# Minibinder design against a DUF2147 domain-containing protein

Target sequence: MGLTVNKIRNFCFLFVLTLGCTLGNGAAAETTDWMSGNDAFARADKLRSFGMIVTRMECKDSGQRSLDVGSALVRMHYTRNTKMLDWVIDGWNHLEGNKEYWAERGYRLASYTLFVRKVSGLKLYCTVFYK

Starting binder, 73 residues: MKLEFVKRLYAYNSKEKAKAVLEIYKKSENEYLLKLFIYRGKPKRPELFDATKKNLKAVIKEILELKGYKIYQ

Here is the predicted structure of the unmutated complex.
Amino acid sequence: MGLTVNKIRNFCFLFVLTLGCTLGNGAAAETTDWMSGNDAFARADKLRSFGMIVTRMECKDSGQRSLDVGSALVRMHYTRNTKMLDWVIDGWNHLEGNKEYWAERGYRLASYTLFVRKVSGLKLYCTVFYK
Amino acid sequence: MKLEFVKRLYAYNSKEKAKAVLEIYKKSENEYLLKLFIYRGKPKRPELFDATKKNLKAVIKEILELKGYKIYQ
């Protein structure tokens, strides 16, 4: 008649050990795969719609010749937006100019990364702002 | 830090039918600030770029050519 208490306890014990290891290693932060900069803003909108917040956006030169959003490959680190902050990603452009633009809108810089265009040595910044 | 105006370049993008002005400022002995004004429809804030003395010409070439602008002075 049904499961024994010992089998249930042994299964739960293994589950608890596995779950405990996952909880210990699986705290808040997650990271996306690398994506084209063309996809970055839509992905950020999707993360926002799921109640997430980007904590850091990594970027690197895509090798693409244009200076549009596709000039970078990006990946985003994100976590649950427990503080309900407003946030945006931006770039890849001038750091201080971007800081000024968003400060006028009530945001402050949360994080940034730098990449350098191989052809010219132009420095460009990928940024995250919080409000 | 005071910016020293160096020069202004005029450019045109025939595909976009847009004029652009690139202003070059010296921030210090080895640092430059570039302001790119694109005149297409509503006024927009200039795009800003940093450059060094060594890469200034290459940076100017990249930002204008890769945006489709040709200098006409």
């Amino acid at each position: 008649m049904g499961l024994t208490v010992n089998k249930i306890r042994n299964f739960c014990f293994l589950f608890v050990l596995t779950l405990g290891c996952t909880l210990g290693n699986g705290a808040a932060a997650e990271t996306t795969d690398w994506m084209s900069g063309n996809d970055a803003f839509a992905r950020a909108d999707k993360l926002r719609s799921f109640g997430m917040i980007v904590t850091r956006m990594e970027c690197k030169d895509s090798g693409q010749r244009s200076l549009d959003v596709g000039s970078a490959l990006v990946r985003m680190h994100y976590t649950r937006n427990t503080k309900m902050l407003d946030w945006v990603i931006d770039g890849w452009n001038h750091l201080e100019g971007n800081k000024e633009y968003w400060a006028e809108r009530g945001y402050r810089l949360a994080s940034y990364t730098l990449f350098v265009r191989k052809v010219s040595g132009l420095k460009l910044y990928c940024t995250v702002f919080y409000k | 830090m005071k910016l020293e105006f160096v020069k202004r370049l005029y450019a045109y993008n025939s595909k976009e039918k847009a004029k652009a002005v690139l202003e070059i400022y010296k921030k210090s002995e080895n640092e430059y600030l570039l302001k790119l004004f694109i005149y297409r429809g509503k006024p927009k804030r200039p795009e800003l770029f940093d450059a060094t003395k060594k890469n200034l010409k290459a940076v100017i070439k990249e930002i204008l050519e890769l945006k489709g602008y040709k200098i006409y002075q």

The site on the target, a DUF2147 domain-containing protein, combines hydrophobic side chains (Leu67, Leu122), polar ones (His94, Ser120) and positive charges (Arg65, Arg117). The binder meets His94 with strands 3 and 4, and lays its helix against the loops carrying Arg65 and Ser120.

All structures and outcomes here are computed, not measured, with each design judged at its predicted interface. Each candidate is made from the best design so far, called the template, and compared with it.

## 1. R45Y and F49L

Binder loop residue Arg45 only grazes target Glu100 and Tyr101, while Phe49 on strand 4 rests against target Leu122. With R45Y and F49L, the binder is predicted to bind less tightly. The candidate cannot be placed reliably on the target, so no contacts explain the loss. The starting design remains the template.

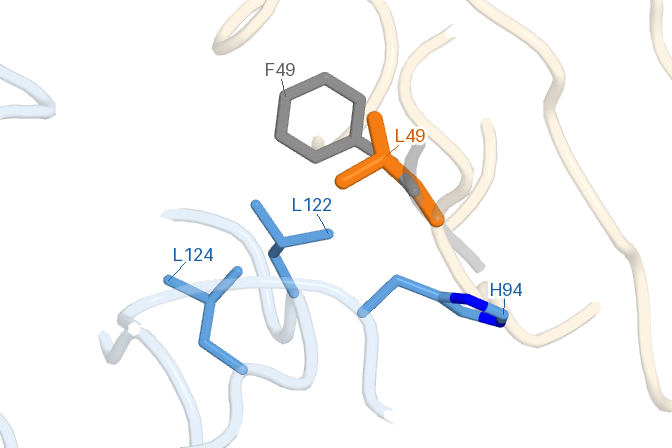
F49L is shown with the old side chain in gray, the new one in orange, and target His94, Leu122 and Leu124 in blue. Dashes in these pictures mark polar contacts in a single prediction; some don't hold up in repeat predictions, and the text doesn't count them.

## 2. K67Q

Lys67, on the binder's helix, has no lasting contact with the target. Relative to the template, K67Q is predicted to be highly beneficial for binding, and this candidate becomes the template.

Gln67 hydrogen-bonds to the backbone of target Arg65 and Leu67 and nestles against Ser66 and Leu67. Its amide can both donate and accept hydrogen bonds, which probably suits this exposed backbone. Elsewhere, binder Phe49 reaches target Leu124 and Glu62 reaches target Val119, while binder Val59 and Leu66 lose touch with target Ser120 and Leu67, respectively.

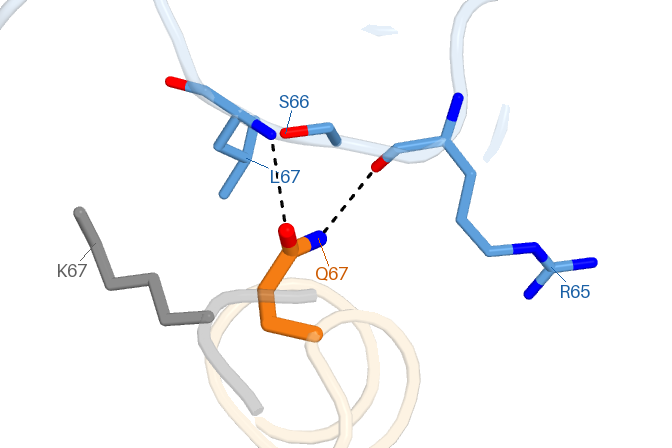
K67Q is shown beside target Arg65, Ser66 and Leu67.

## 3. R45L and E62Q

Binder Arg45 now lies against target Tyr101. Glu62, on the helix, forms a salt bridge with target Arg117, hydrogen-bonds to Ser120 and touches Leu67 and Val119. The computed effect of R45L and E62Q on binding is a large reduction. No dependable binding arrangement emerges. Neutralizing the partner of target Arg117 is a plausible cause, though R45L may contribute.

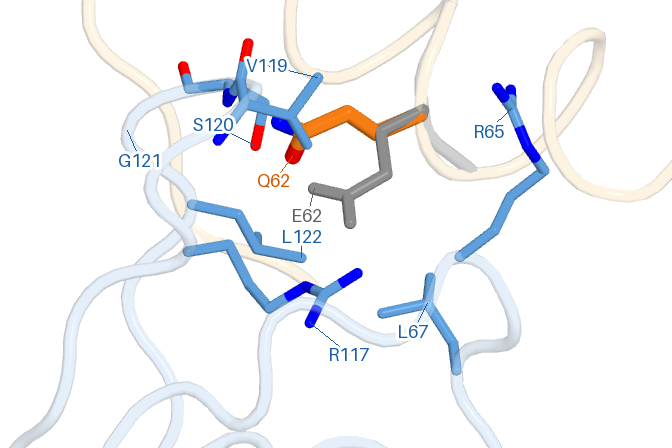
E62Q is overlaid on the template's pose, near target Arg117, Val119 and Ser120.

## 4. A58I and L66R

On the binder's helix, Ala58 touches target Ser120 and Leu66 touches target Arg65. With A58I and L66R, the binder is expected to hold the target less tightly. Ile58 still meets Ser120. Arg66 contacts target Arg65 and Val119, but brings its positive charge close to both Arg65 and Arg117, so repulsion may account for the pair's result.

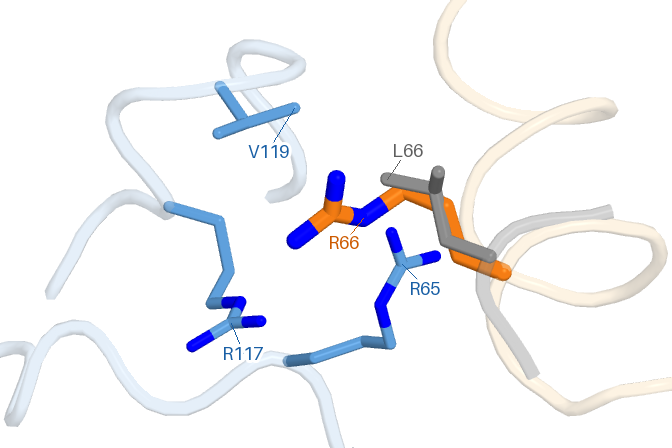
L66R is shown with target Arg65, Arg117 and Val119.

## 5. L48F and D50A

Leu48 and Asp50, on binder strand 4, both lie against target His94, and Asp50 also hydrogen-bonds to it. Together, L48F and D50A are predicted to be strongly detrimental to binding. Phe48 stays against His94, whereas Ala50 only brushes it and target Leu122. The missing carboxylate and its hydrogen bond are a likely cause, although the bulkier Phe48 cannot be excluded.

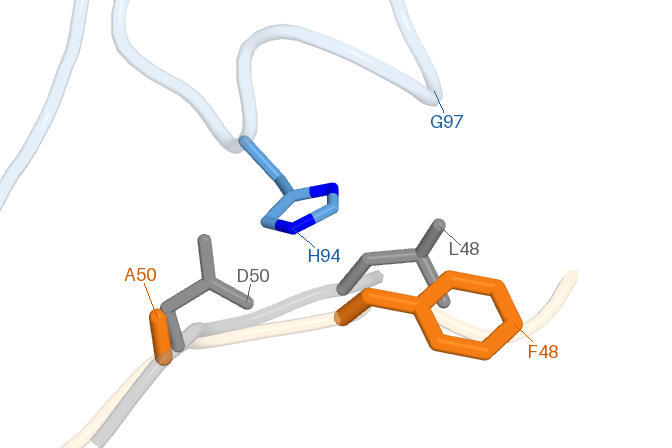
L48F and D50A are shown with target His94 and Gly97.

## 6. R45V and Q67E

Binder Arg45 contacts target Tyr101, and Gln67 bonds to the backbone of target Arg65 and Leu67. The modelled effect of R45V and Q67E is a large loss of binding. Val45 makes no consistent contact. Glu67 keeps the packing and the bond to Leu67 but loses the bond to Arg65, perhaps because a carboxylate cannot donate a hydrogen bond. Either substitution could be responsible.

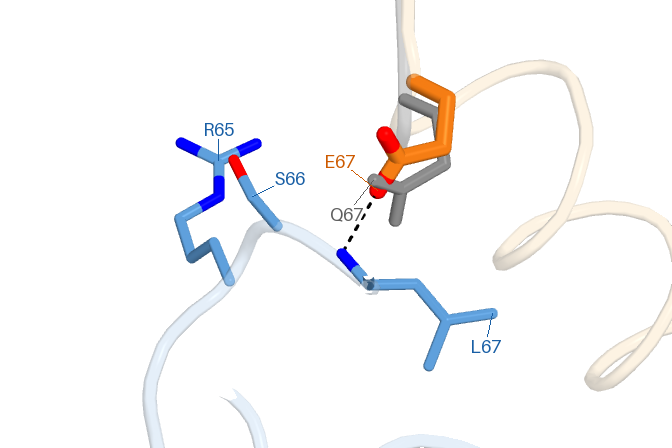
Q67E is shown beside target Arg65, Ser66 and Leu67.

## 7. L48F and Q67M

Binder Leu48 sits against target His94, while Gln67 engages the target loop from Arg65 to Leu67. With L48F and Q67M, the binder is predicted to bind far less tightly. Phe48 again keeps its contact, but Met67 touches only target Leu67 and forms no hydrogen bonds. This suggests that a nonpolar chain of similar length cannot replace the amide, though L48F may share the blame.

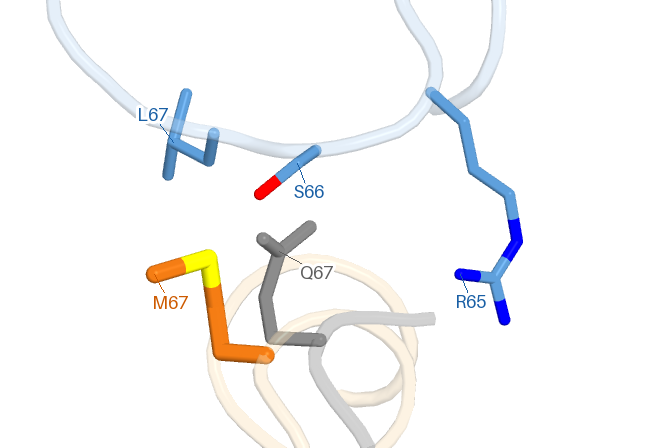
Q67M is shown with target Arg65, Ser66 and Leu67.

## 8. A58E and I63L

Binder helix residues Ala58 and Ile63 contact target Ser120 and Leu67, respectively. A58E with I63L is expected to be detrimental to binding. Glu58 remains against Ser120, while Leu63 only skims target Leu67 and Leu122. Leucine's different branching may loosen the hydrophobic fit, and the new charge at position 58 finds no partner.

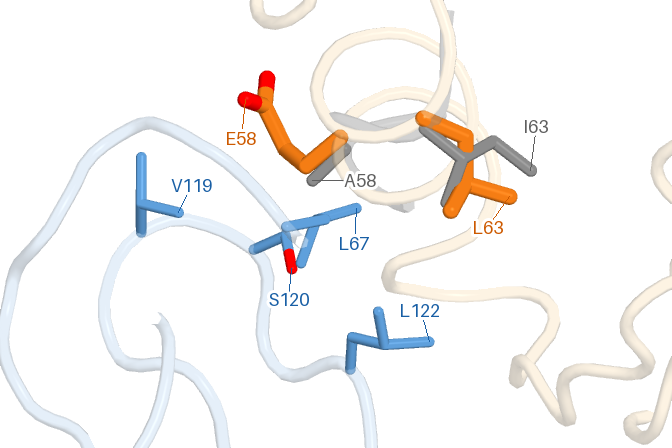
A58E and I63L are shown with target Leu67, Val119, Ser120 and Leu122.

## 9. D50H and Q67E

Binder Asp50 hydrogen-bonds to target His94, and Gln67 to the backbone of target Arg65 and Leu67. The predicted effect of D50H and Q67E on binding is a large reduction. His50 makes only glancing contact with target His94, Leu122 and Lys123, and Glu67 again loses the bond to Arg65. Binder Arg45 gains a hydrogen bond to target Asn98, and Leu48 a backbone-to-backbone bond with target His94, but these apparently fail to compensate.

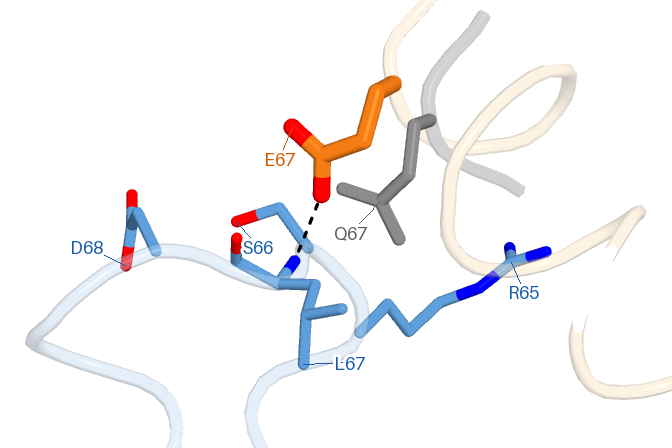
Q67E is shown with target Arg65, Ser66, Leu67 and Asp68.

## 10. D50P and E62S

Binder Asp50 bonds to target His94, while Glu62 pairs with target Arg117 and bonds to Ser120. With D50P and E62S, modelled binding is much weaker. The complex is too uncertain for its contacts to be read. Proline tends to disrupt strands and serine cannot form a salt bridge, so both are plausible causes.

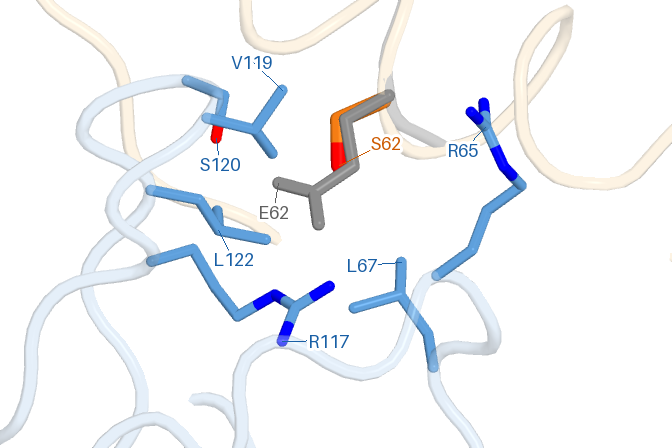
E62S is overlaid on the template's pose, near target Leu67, Arg117 and Ser120.

## 11. D50S

Asp50, on binder strand 4, both presses against target His94 and hydrogen-bonds to it. D50S alone is predicted to be detrimental to binding. Ser50 retains a hydrogen bond to His94 but loses the packing. A hydrogen bond thus seems to be only part of what aspartate supplies, and its charge or size may also matter.

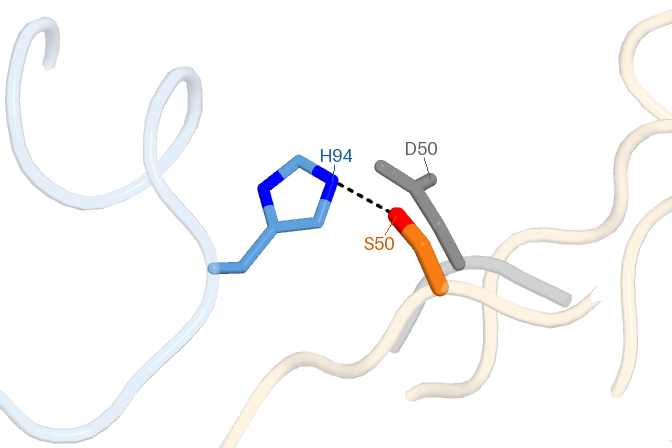
D50S is shown beside target His94.

## 12. L33K and L66Y

Leu33, on binder strand 3, touches target His94, and Leu66 on the helix touches target Arg65. The computed effect of L33K and L66Y is reduced binding. Lys33 hardly reaches His94, Tyr66 lies against target Arg65 and Val119, and binder Phe49 loses contact with target Leu124. Poorer packing by the strands may outweigh anything the tyrosine adds.

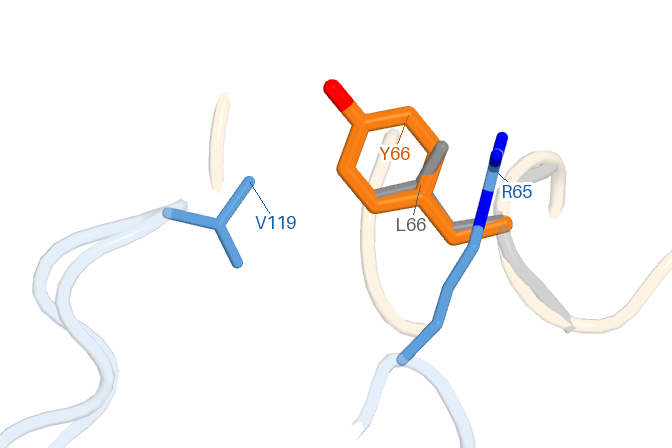
L66Y is shown with target Arg65 and Val119.

## 13. R40A

Arg40 sits in a binder loop and makes no persistent contact with the target. With R40A, the binder is predicted to bind about as tightly, and the template is kept. Ala40 makes no regular contact either, so this position probably lies outside the working interface.

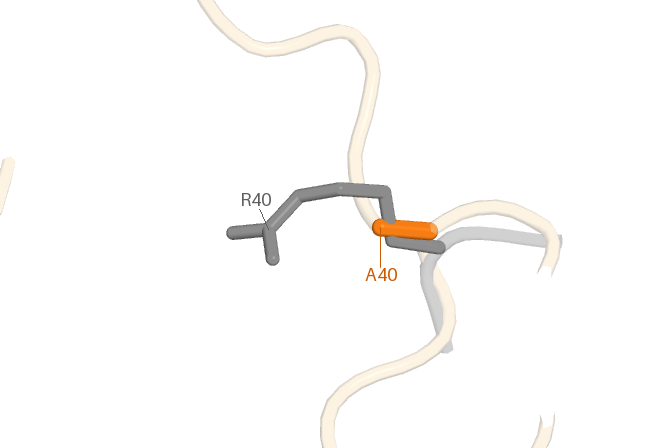
R40A is shown with no target residue close enough to draw.

## 14. F49H and I63V

Binder Phe49 covers target Leu122 and Leu124, and Ile63 meets target Leu67. F49H with I63V is expected to be detrimental to binding. His49 keeps Leu122 but loses Leu124, while Val63 still reaches Leu67. A smaller, more polar ring probably suits the leucine patch less well, although shortening position 63 may also carry a cost.

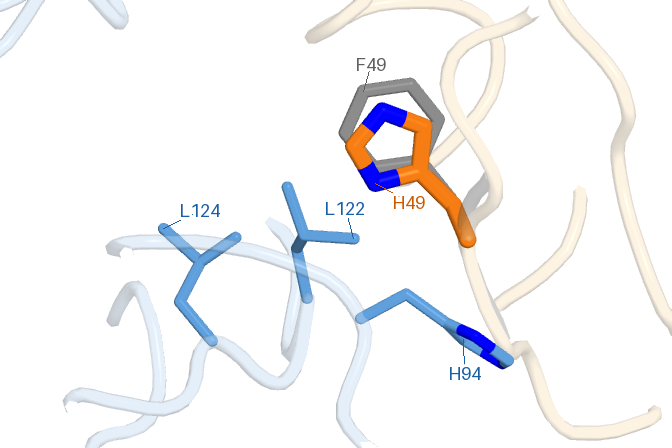
F49H is shown with target His94, Leu122 and Leu124.

## 15. L48K and N55Y

Binder Leu48 rests on target His94, and Asn55 on the helix hydrogen-bonds to the backbone of target Gly121. The predicted effect of L48K and N55Y is a large drop in binding. The binder has no reliable placement, so contacts cannot show whether the new charge, the bulky ring or both are responsible.

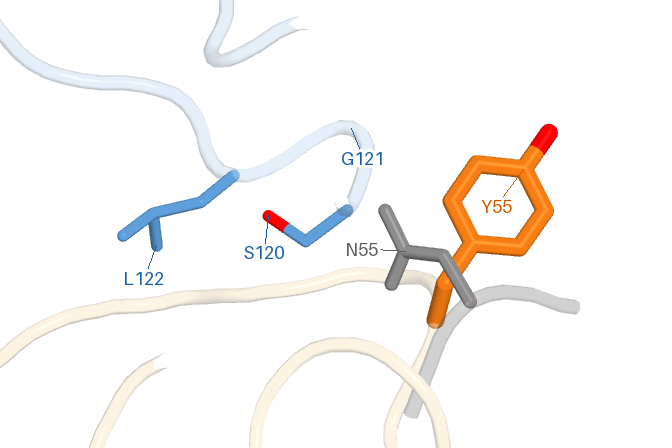
N55Y is overlaid on the template's pose, near target Ser120, Gly121 and Leu122.

## 16. E62D and L66D

On the binder's helix, Glu62 pairs with target Arg117, bonds to Ser120 and touches Leu67 and Val119. Binder Leu66 lies against target Arg65. With E62D and L66D, the binder is predicted to bind more tightly, and both substitutions join K67Q in the template.

The shorter Asp62 gives up contact with Leu67 and Val119 but preserves the salt bridge and hydrogen bond. Asp66 stays against Arg65 and adds a salt bridge to it. Giving each target arginine an acidic partner likely explains the gain, though neither substitution is tested alone.

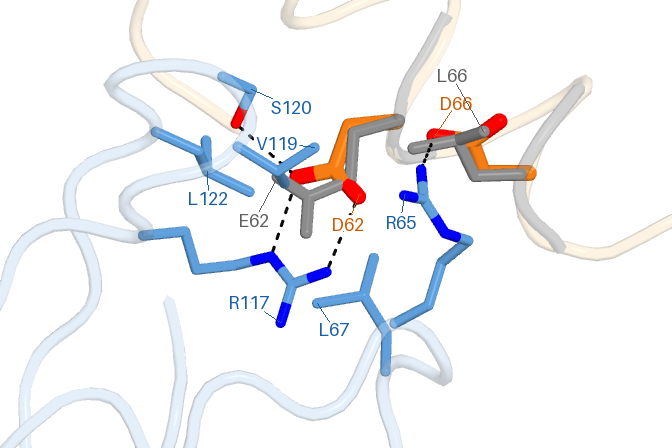
E62D and L66D are shown with nearby target residues, including Arg65, Arg117 and Ser120.

## 17. F49A

In the new template, binder Phe49 still spans target Leu122 and Leu124. F49A is computed to be highly detrimental to binding. Ala49 only grazes target His94 and Leu122. Binder Arg45 gains a salt bridge with target Asp90, and binder Asp50 and Asp62 settle against target His94 and Arg117, respectively. These additions apparently cannot replace the ring's coverage of the leucines.

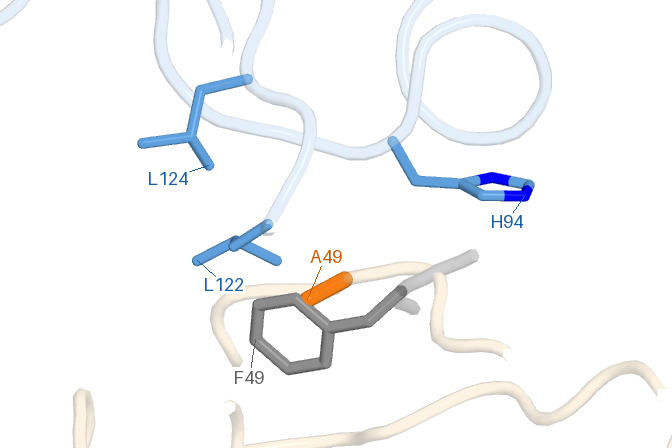
F49A is shown with target His94, Leu122 and Leu124.

## 18. V59I

Val59, on the binder's helix, contacts target Leu122. The predicted effect of V59I on binding is roughly neutral, and the template is unchanged. Ile59 touches target Ser120 and Gly121 as well as Leu122, but binder Asn55 loses its bond to the Gly121 backbone. The gain and the loss may cancel.

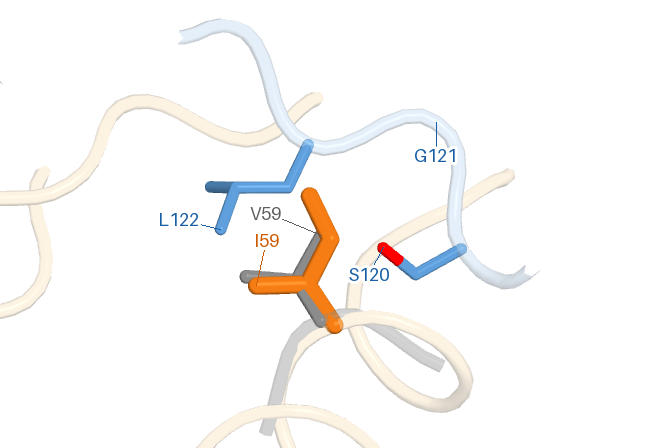
V59I is shown with target Ser120, Gly121 and Leu122.

## The resulting design

The best design is candidate 16, carrying K67Q, E62D and L66D. It is predicted to bind far better than the starting design, and its interface is modelled with confidence.

Final sequence: MKLEFVKRLYAYNSKEKAKAVLEIYKKSENEYLLKLFIYRGKPKRPELFDATKKNLKAVIKDILEDQGYKIYQ

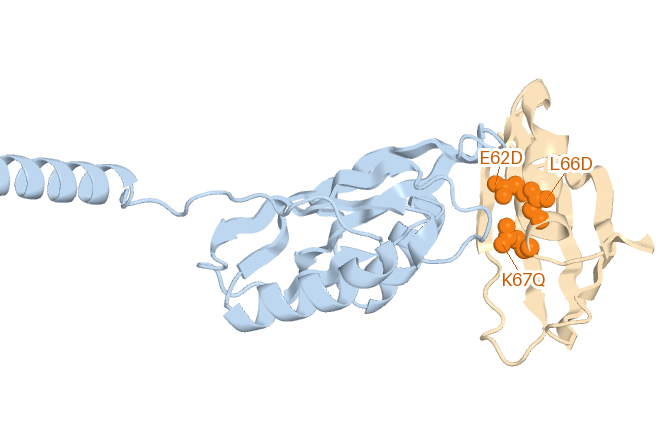
The final complex is shown with the target in pale blue, the binder in pale orange, and the side chains changed by K67Q, E62D and L66D as orange spheres.

## What this target wants from a binder

On the binder's helix, the predictions favor glutamine at position 67, bonding to the backbone of target Arg65 and Leu67. They also favor aspartates at 62 and 66, taken as a pair, opposite target Arg117 and Arg65. On strand 4, they favor a large hydrophobic ring at 49 over target Leu122 and Leu124, and aspartate at 50 beside target His94. Single substitutions support the choices at 49, 50 and 67.

Evidence from paired substitutions more tentatively favors keeping binder Leu33 and Leu48 against target His94, Arg45 against Tyr101, Asn55 at the Gly121 backbone, Ala58 beside Ser120 and Ile63 against Leu67. Binder position 59 accepts valine or isoleucine, and position 40 tolerates alanine.

The predictions argue against shrinking Phe49, removing the negative charge at 50 or 62, replacing the amide at 67, or placing a positive charge at 66 next to the target's arginines.